Nanobody variants against a PRD domain-containing protein

The target is a PRD domain-containing protein from Entomospira.

Target sequence: MDRFNVLRSGGVIDRDTYEQLIRILDKLEIHRDLPISDENGSGLMVYLGLMLMRFKRNEVSAPMASELFEEFKVHKSYYSIALEVIEEIEAMIDLHIPESERQYLVANIFTILDPDGKK

Starting nanobody, numbered sequentially along the chain rather than by an antibody scheme: QVQLQESGGGLVQAGGSLRLSCAASGRTSSTIAMGWFRQAPGKEREFVAAIFWIGGSTKYVDSVKGRFTISRDNSKNTVYLEMNSLKPEDTAVYYCGALLAFVPDWDRPEYYDYWGQGTQVTVSS

Computed backbone of the complex, before any changes:
Amino acid sequence: MDRFNVLRSGGVIDRDTYEQLIRILDKLEIHRDLPISDENGSGLMVYLGLMLMRFKRNEVSAPMASELFEEFKVHKSYYSIALEVIEEIEAMIDLHIPESERQYLVANIFTILDPDGKK
Amino acid sequence: QVQLQESGGGLVQAGGSLRLSCAASGRTSSTIAMGWFRQAPGKEREFVAAIFWIGGSTKYVDSVKGRFTISRDNSKNTVYLEMNSLKPEDTAVYYCGALLAFVPDWDRPEYYDYWGQGTQVTVSS
Repeated sequence: MDRFNVLRSGGVIDRDTYEQLIRILDKLEIHRDLPISDENGSGLMVYLGLMLMRFKRNEVSAPMASELFEEFKVHKSYYSIALEVIEEIEAMIDLHIPESERQYLVANIFTILDPDGKK
Repeated sequence: QVQLQESGGGLVQAGGSLRLSCAASGRTSSTIAMGWFRQAPGKEREFVAAIFWIGGSTKYVDSVKGRFTISRDNSKNTVYLEMNSLKPEDTAVYYCGALLAFVPDWDRPEYYDYWGQGTQVTVSS
């Protein structure tokens, strides 16, 4: 996995956040047995980095369009797994993740869970 | 490794129409959306339109709503931008980009991982 893609996102991610992101992804790979690759994991890496920088600024993202988010909820098994992954991330960062951010996390976790089935 | 190739640009009179195409090839399975951006000389690359694979959702900058239409032909792995009622201020190099991450700021060029070489659109008065 090319974890340096987060640093190339226009210099938006500071070093502390990058190091925290690497620890989170390493734990998710090992403990959740997530099949993370450079290709499918880049979305989650980018999103987590941006989200953590927003939290440092006391900001949250706008919610995902409701019709788009409903597309993910239809896939109940993947949706349930994504929620469990989010809970693990919350434990690692010792923070509650607001609903609007959770929606984007679900979407980006789906890209890892369903590498062939993206539509 | 996604390769993007734009075509369909050219010179057109104000009020005219053009259709741009963006053909994607390579490892396209990770792409979750494709977008059109444009850049006039001395300006930043700005968002024009995007289409998301899931749900077929489309987004436009306000200045092109009702005039431009983005669409996708999945069988050809191609995205189109139909531009109607063109104005001189639409003059720019048009780029297509591939988005691989769901982010709230999908209209910011820094979140697109792959870009085409661009196609010039010139609208004369």

Every structure and every effect on binding described here is a computational prediction, not a measurement.

1. What happens when the starting binder takes p.Ser30Gly in CDR1 and p.Gly55Ala in CDR2? The pair is predicted to be tolerated. Ser30 rests against the target's Glu39, whereas Gly30 forms a backbone-to-backbone hydrogen bond with the target's Pro115. The methyl group of Ala55 turns a faint contact with the target's Glu71 into a firmer one. These small exchanges bring no net gain, so the starting design remains the current lead.

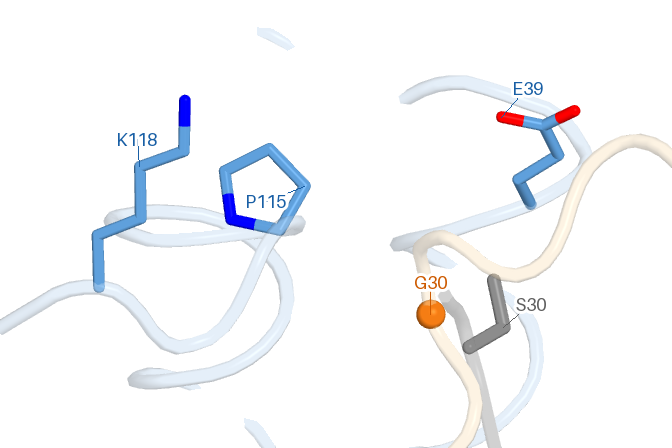
Position 30 in p.Ser30Gly, with the old side chain in gray, the new residue in orange and target residues Glu39, Pro115 and Lys118 in blue. Only one of the repeated predictions is pictured each time, with dashes for its possible hydrogen bonds; the text follows the consensus of the predictions, so the two can differ.

2. How does CDR3 respond to p.Ala101Pro and p.Pro104Trp? Computed binding goes down sharply. In the current lead, Ala101 lies against the target's helical residues Gly43 and Val46, and Pro104 nestles among the target's Tyr47, Ser61 and Tyr104. The variant cannot be placed reliably on the target, so it has no new contacts to inspect. Proline at 101 may constrain the backbone awkwardly, or tryptophan may be too large for the space at 104.

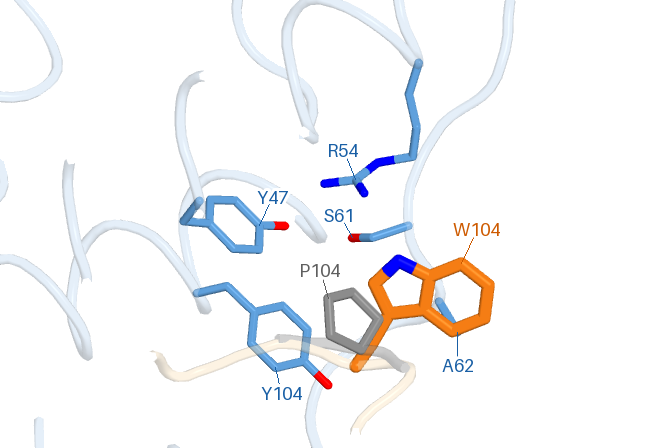
The p.Pro104Trp mutation with target residues Tyr47, Arg54, Ser61, Ala62 and Tyr104.

3. What about p.Ser30Ala together with p.Pro104Arg? This pair is predicted to be severely damaging, and no dependable binding arrangement emerges. Since the binder's position 30 gave up its serine in variant 1 without a net cost, the arginine is the likelier cause. It puts a long, charged side chain where a compact proline sat beside two target tyrosines.

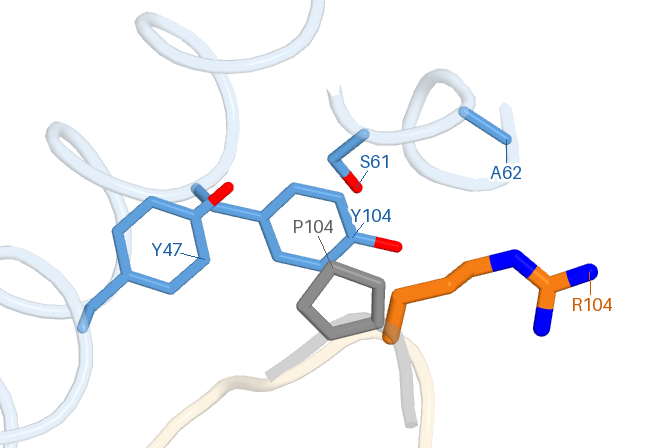
The p.Pro104Arg mutation with target residues Tyr47, Ser61, Ala62 and Tyr104.

4. What does p.Phe102Val do on its own in CDR3? It is predicted to diminish binding. The binder's Phe102 reaches the target's Phe72, Ala107, Asn108 and Thr111, and its backbone hydrogen-bonds to Asn108. Valine keeps that bond and the packing on Ala107 and Asn108, but trades Phe72 and Thr111 for the target's Tyr104. The binder's Phe52 also settles against the target's Leu68. A short, branched side chain seems to suit this broad site poorly, and the mutation is dropped.

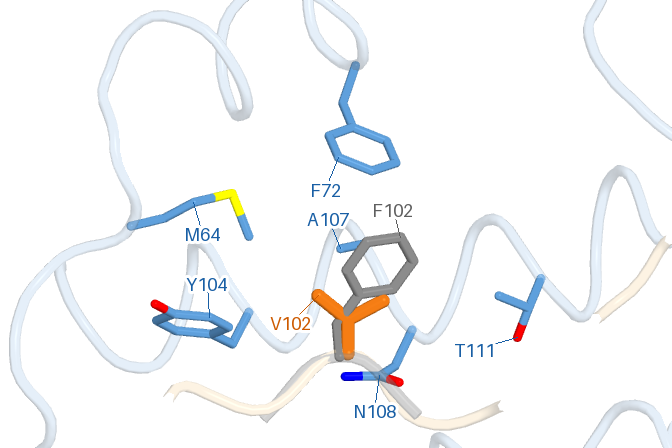
The p.Phe102Val mutation with target residues including Phe72, Tyr104, Ala107, Asn108 and Thr111.

5. Where do p.Phe52Arg in CDR2 and p.Leu100Asn in CDR3 take the design? Computed binding goes up substantially. Phe52 has no consistent partner in the current lead, but Arg52 packs against the target's Leu68, as arginine's long aliphatic stem allows. Leu100 only grazes the target's Gly43, while the amide of Asn100 can hydrogen-bond and finds the target's Ser42. The binder's Phe102 loses its contact with the target's Thr111. Either mutation or both could drive the gain, and both pass into the new current lead.

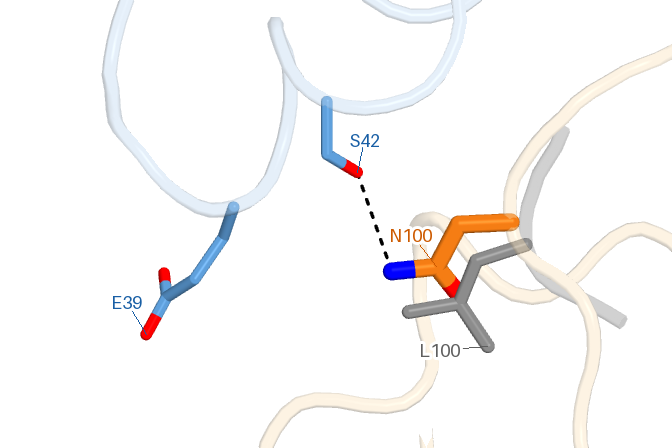
The p.Leu100Asn mutation with target residues Glu39 and Ser42.

6. How does this design fare with p.Ile54His in CDR2 and p.Val103Ser in CDR3? The combination is predicted to diminish binding greatly. Ile54 covers the target's Leu68, Glu71 and Phe72, a largely hydrophobic helical patch, where the more polar histidine keeps no lasting contact. Val103 brushes the target's Val46, Tyr47, Leu50 and Tyr104, while serine retains only a trace of contact with Tyr104. The binder shifts, gaining contacts elsewhere but pulling its Arg52 off the target's Leu68. Lost hydrophobic surface at either position could be responsible.

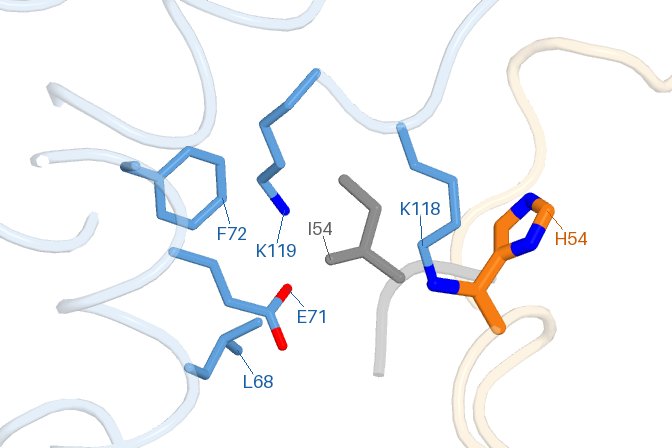
The p.Ile54His mutation with target residues including Leu68, Glu71 and Phe72.

7. What follows from p.Ile32Glu in CDR1 paired with p.Val103Thr? Computed binding goes down. Locally, both residues gain something: Glu32 hydrogen-bonds to the target's Thr111, which isoleucine scarcely reached, and Thr103 packs against the target's Tyr47. However, the binder's Arg52 leaves the target's Leu68, and its Phe102 no longer packs on the target's Asn108. Polar groups can be costly to bury, so the new contacts may not repay that cost and the lost packing.

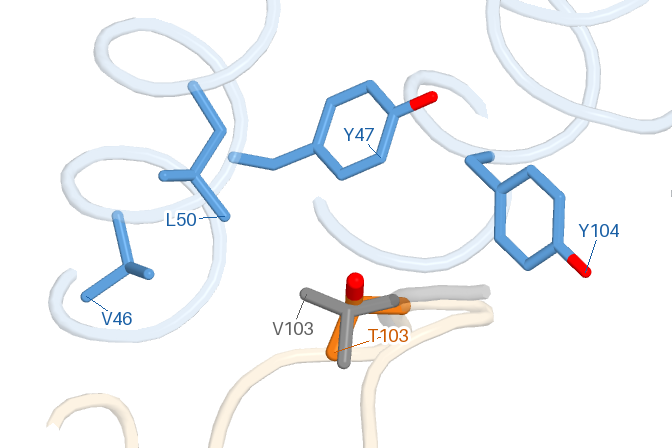
The p.Val103Thr mutation with target residues Val46, Tyr47, Leu50 and Tyr104.

8. What is the effect of p.Ser29Glu in CDR1 with p.Phe102Met? Computed binding stays about level, and the current lead is unchanged. Ser29 has only a glancing contact with the target's Lys119, and glutamate finds no stable partner despite its opposite charge to that lysine. Met102 keeps the backbone bond to the target's Asn108 and the packing on Ala107, but loses the packing on Phe72 and Asn108. The contacts do not explain why this costs so little; perhaps a long, flexible methionine adapts to the site better than valine.

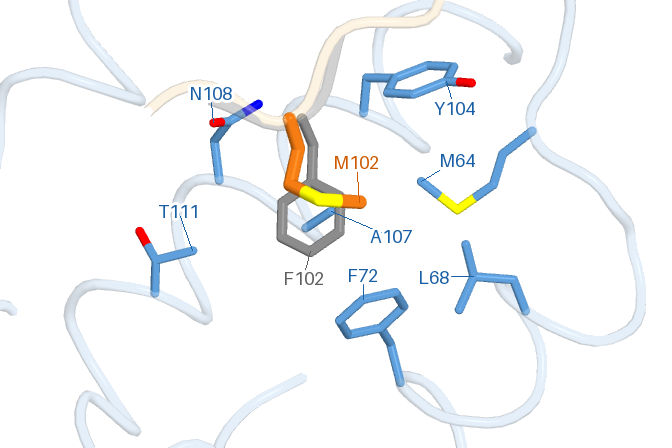
The p.Phe102Met mutation with target residues including Leu68, Phe72, Ala107 and Asn108.

9. How do p.Arg27Pro in CDR1 and p.Tyr111Ser in CDR3 affect the complex? They are predicted to be highly damaging. The binder's Arg27 forms a salt bridge with Glu39 in a target loop, which uncharged proline cannot reproduce. The binder's Tyr111 leans on the target's Leu50, and the much smaller serine loses that contact. The binder's Phe102 also swaps packing on the target's Asn108 for Thr111. A charge pair and a hydrophobic contact vanish together, so their shares of the loss are unknown.

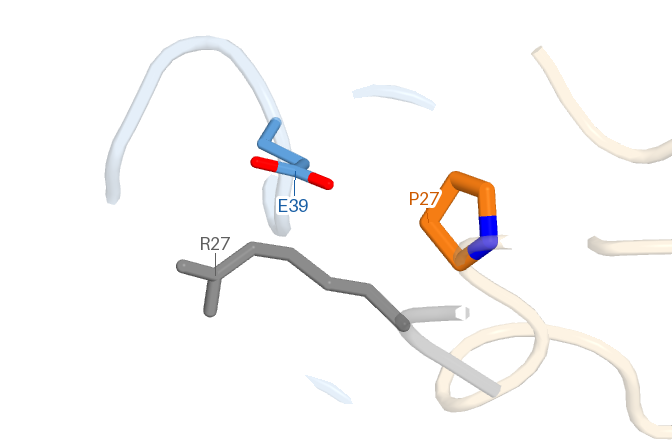
The p.Arg27Pro mutation with the target's Glu39.

10. What results when p.Ile54Leu accompanies p.Val103Ser? Computed binding falls steeply. Leu54 leaves the target's Leu68, Glu71 and Phe72 and merely skims its Lys118, while Ser103 keeps only a faint contact with the target's Tyr104. The binder's Arg52, Ala101 and Phe102 lose the target's Leu68, Val46 and Phe72, respectively, though Phe102 picks up Thr111. Ser103 is shared with variant 6, which suggests that Val103 helps seat CDR3 despite its light contacts.

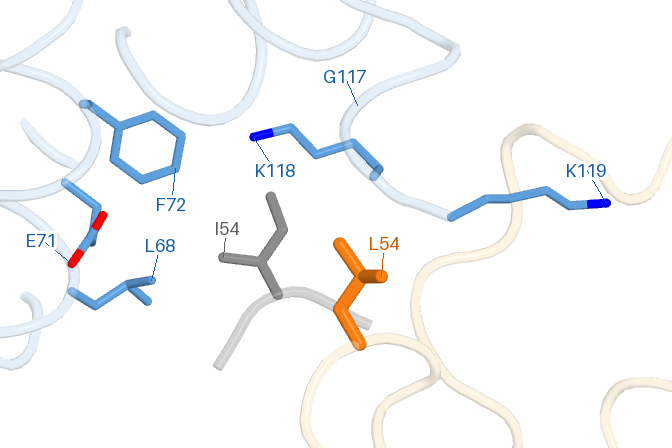
The p.Ile54Leu mutation with target residues including Leu68, Glu71, Phe72 and Lys118.

11. How does CDR1 handle p.Ser30Asn and p.Ile32Tyr? The pair is predicted to diminish binding. In the current lead, Ser30 packs against the target's Glu39 and hydrogen-bonds to its backbone. Asn30 replaces this with weak contacts spread over the target's Glu39, Asn40, Thr111 and Pro115. The larger Tyr32 packs on the target's Thr111, as does the binder's Phe102, but these additions apparently do not compensate. The contacts do not single out either mutation.

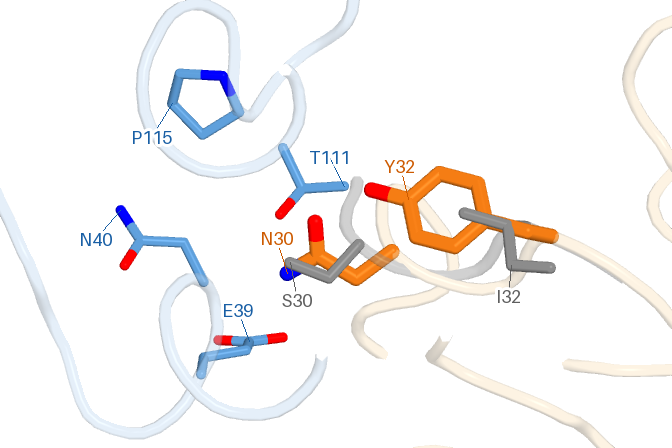
The p.Ser30Asn and p.Ile32Tyr mutations with target residues Glu39, Asn40, Thr111 and Pro115.

12. What happens when p.Ile54Leu is combined with p.Phe102Tyr? This pairing is predicted to boost binding. Leu54 covers the target's Leu68, Glu71 and Phe72 just as isoleucine did. Tyr102 keeps the backbone bond to the target's Asn108 and the packing on Phe72, Ala107 and Asn108, and its slightly longer side chain also reaches Leu68. That reach is a plausible source of the gain, though it is not tested alone. Leucine's fit here also points to Ser103 as the trouble in variant 10. Both mutations join the current lead.

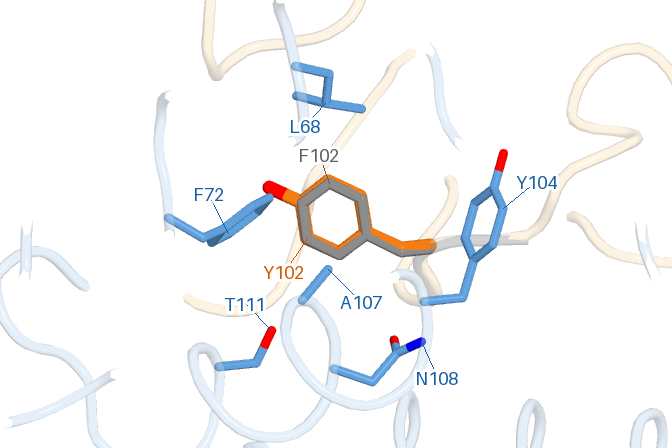
The p.Phe102Tyr mutation with target residues including Leu68, Phe72, Ala107 and Asn108.

13. What comes of p.Ser30Arg with p.Pro104Gly? The variant is predicted to be damaging. Arg30 preserves serine's contacts with the target's Glu39, including the bond to its backbone, and adds Asn40. Gly104 has no side chain to continue proline's packing on the target's Tyr104. The binder's Tyr111 gains a backbone hydrogen bond to the target's Arg3, but its Ala101 and Tyr102 lose their packing on the target's Val46 and Asn108. Glycine's flexibility may be loosening CDR3.

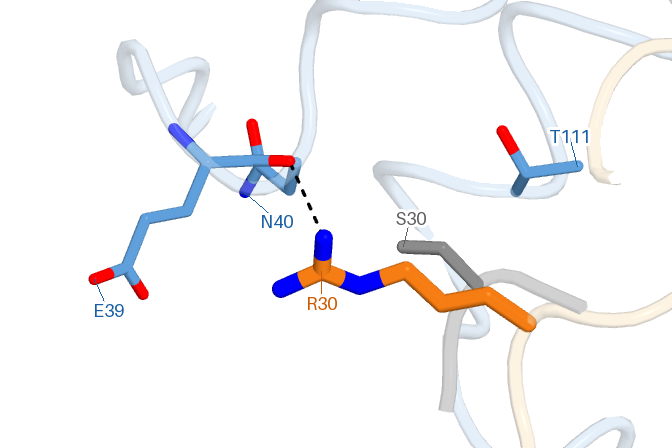
The p.Ser30Arg mutation with target residues Glu39, Asn40 and Thr111.

14. And what of p.Arg52Leu with p.Pro104Ala? These mutations are predicted to be tolerated, leaving the current lead in place. Leu52 has only a slight hold on the target's Leu68, where arginine packed, while Ala104 maintains the contact with the target's Tyr104. A small side chain therefore seems sufficient at the binder's position 104. Arginine also looks replaceable at 52, hinting that Asn100 mattered in variant 5.

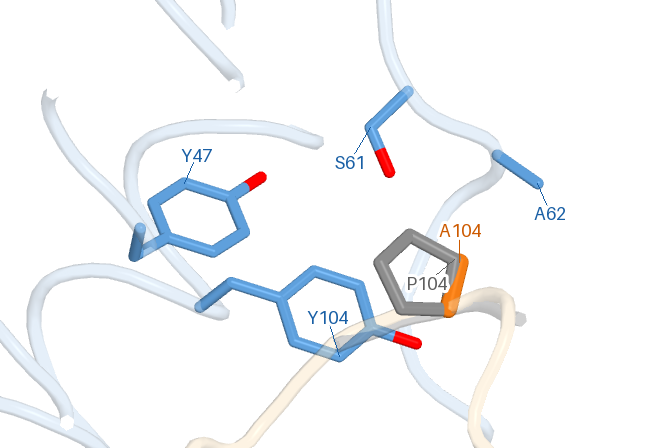
The p.Pro104Ala mutation with target residues Tyr47, Ser61, Ala62 and Tyr104.

15. How does the binder respond to p.Leu54Tyr and p.Tyr111Asp? Computed binding drops markedly, and the complex has no trustworthy arrangement. Tyrosine may be too bulky to replace Leu54 against the target's Leu68, Glu71 and Phe72. Aspartate puts a charge where the binder's aromatic ring met the target's hydrophobic Leu50. Both explanations are tentative, although variant 9 also removed that ring and fared badly.

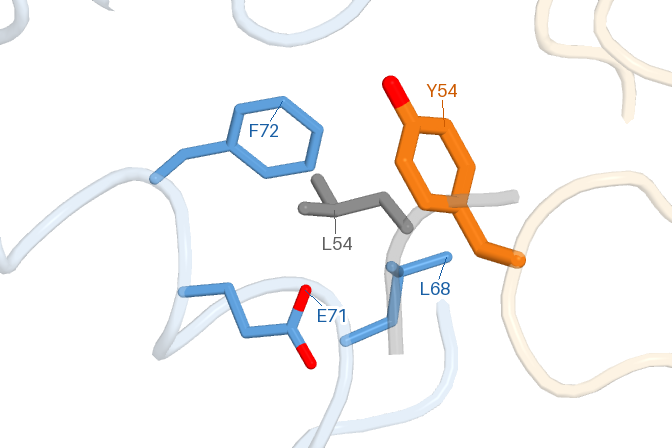
The p.Leu54Tyr mutation with target residues Leu68, Glu71 and Phe72.

16. What does p.Ala101Val achieve alone? It is predicted to be advantageous. Valine retains alanine's contacts with the target's Gly43 and Val46 and extends to Tyr47. Because Gly43 has no side chain, it probably leaves a shallow hollow on the helix that two extra methyl groups can fill. The gain comes even though the binder's Ser30 loses its hydrogen bond to the backbone of the target's Glu39. Val101 enters the current lead.

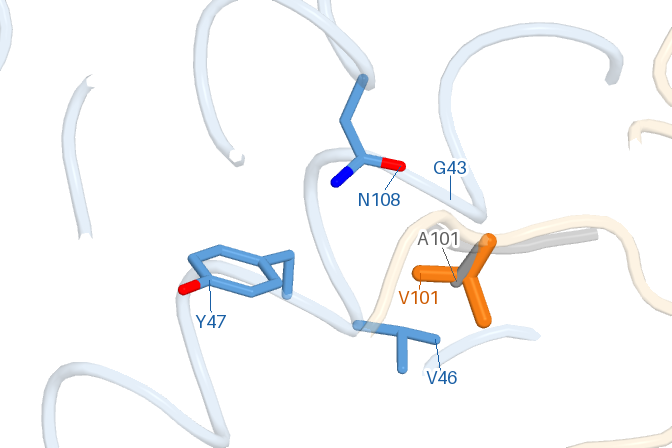
The p.Ala101Val mutation with target residues Gly43, Val46, Tyr47 and Asn108.

17. What do p.Leu54His and p.Val101Ile do together? Computed binding goes down. His54 abandons the target's Leu68, Glu71 and Phe72 for Lys119, and Ile101 keeps the target's Gly43 and Val46 but loses Tyr47. The binder shifts, and its Tyr102 stops packing on the target's Asn108. Histidine also left its patch in variant 6, making it a suspect, but isoleucine may overfill the site at 101 as well. Neither mutation is kept.

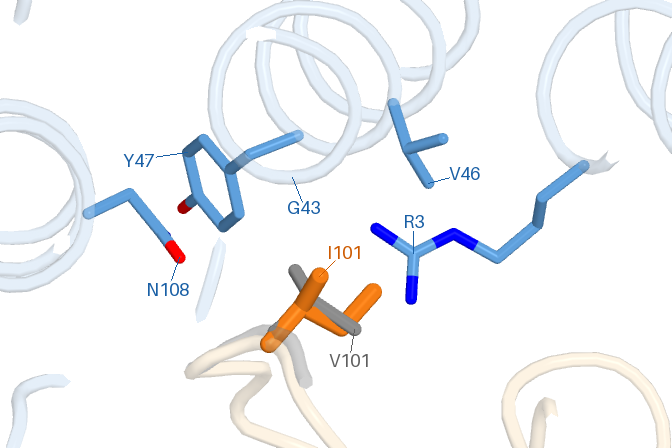
The p.Val101Ile mutation with target residues including Gly43, Val46 and Tyr47.

The best design overall is variant 16, carrying p.Phe52Arg, p.Ile54Leu, p.Leu100Asn, p.Ala101Val and p.Phe102Tyr. Its computed binding is far above that of the starting nanobody, and its interface is modelled with confidence.

Final sequence: QVQLQESGGGLVQAGGSLRLSCAASGRTSSTIAMGWFRQAPGKEREFVAAIRWLGGSTKYVDSVKGRFTISRDNSKNTVYLEMNSLKPEDTAVYYCGALNVYVPDWDRPEYYDYWGQGTQVTVSS

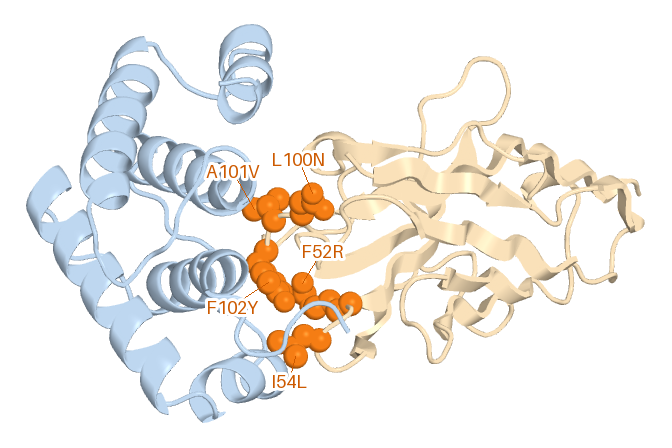
The final complex, with the target in pale blue, the binder in pale orange and side chains that differ from the start as orange spheres.

For this target, the predictions favor a binder that lays closely fitted, mostly hydrophobic side chains across its helices. In CDR3, valine at 101 suits the target's Gly43, Val46 and Tyr47. Tyrosine at 102 spans the target's Leu68, Phe72, Tyr104, Ala107, Asn108 and Thr111, with a backbone bond to Asn108. Valine is preferred at binder position 103, proline or alanine at 104, and tyrosine at 111, facing the target's Leu50. In CDR2, leucine or isoleucine at 54 covers the target's Leu68, Glu71 and Phe72.

Among the binder's polar residues, the predictions support keeping Arg27 for its salt bridge with the target's Glu39. They also favor Asn100 and Arg52, which arrived together, although leucine can stand in at 52 and the Asn100 bond to the target's Ser42 is not among the final model's main contacts.

The clearest substitution to avoid is valine at binder position 102. The predictions also disfavor proline at 101, polar residues at 103, bulky residues or glycine at 104, histidine or tyrosine at 54, and small polar or charged residues at 111, though each of these warnings rests on paired mutations.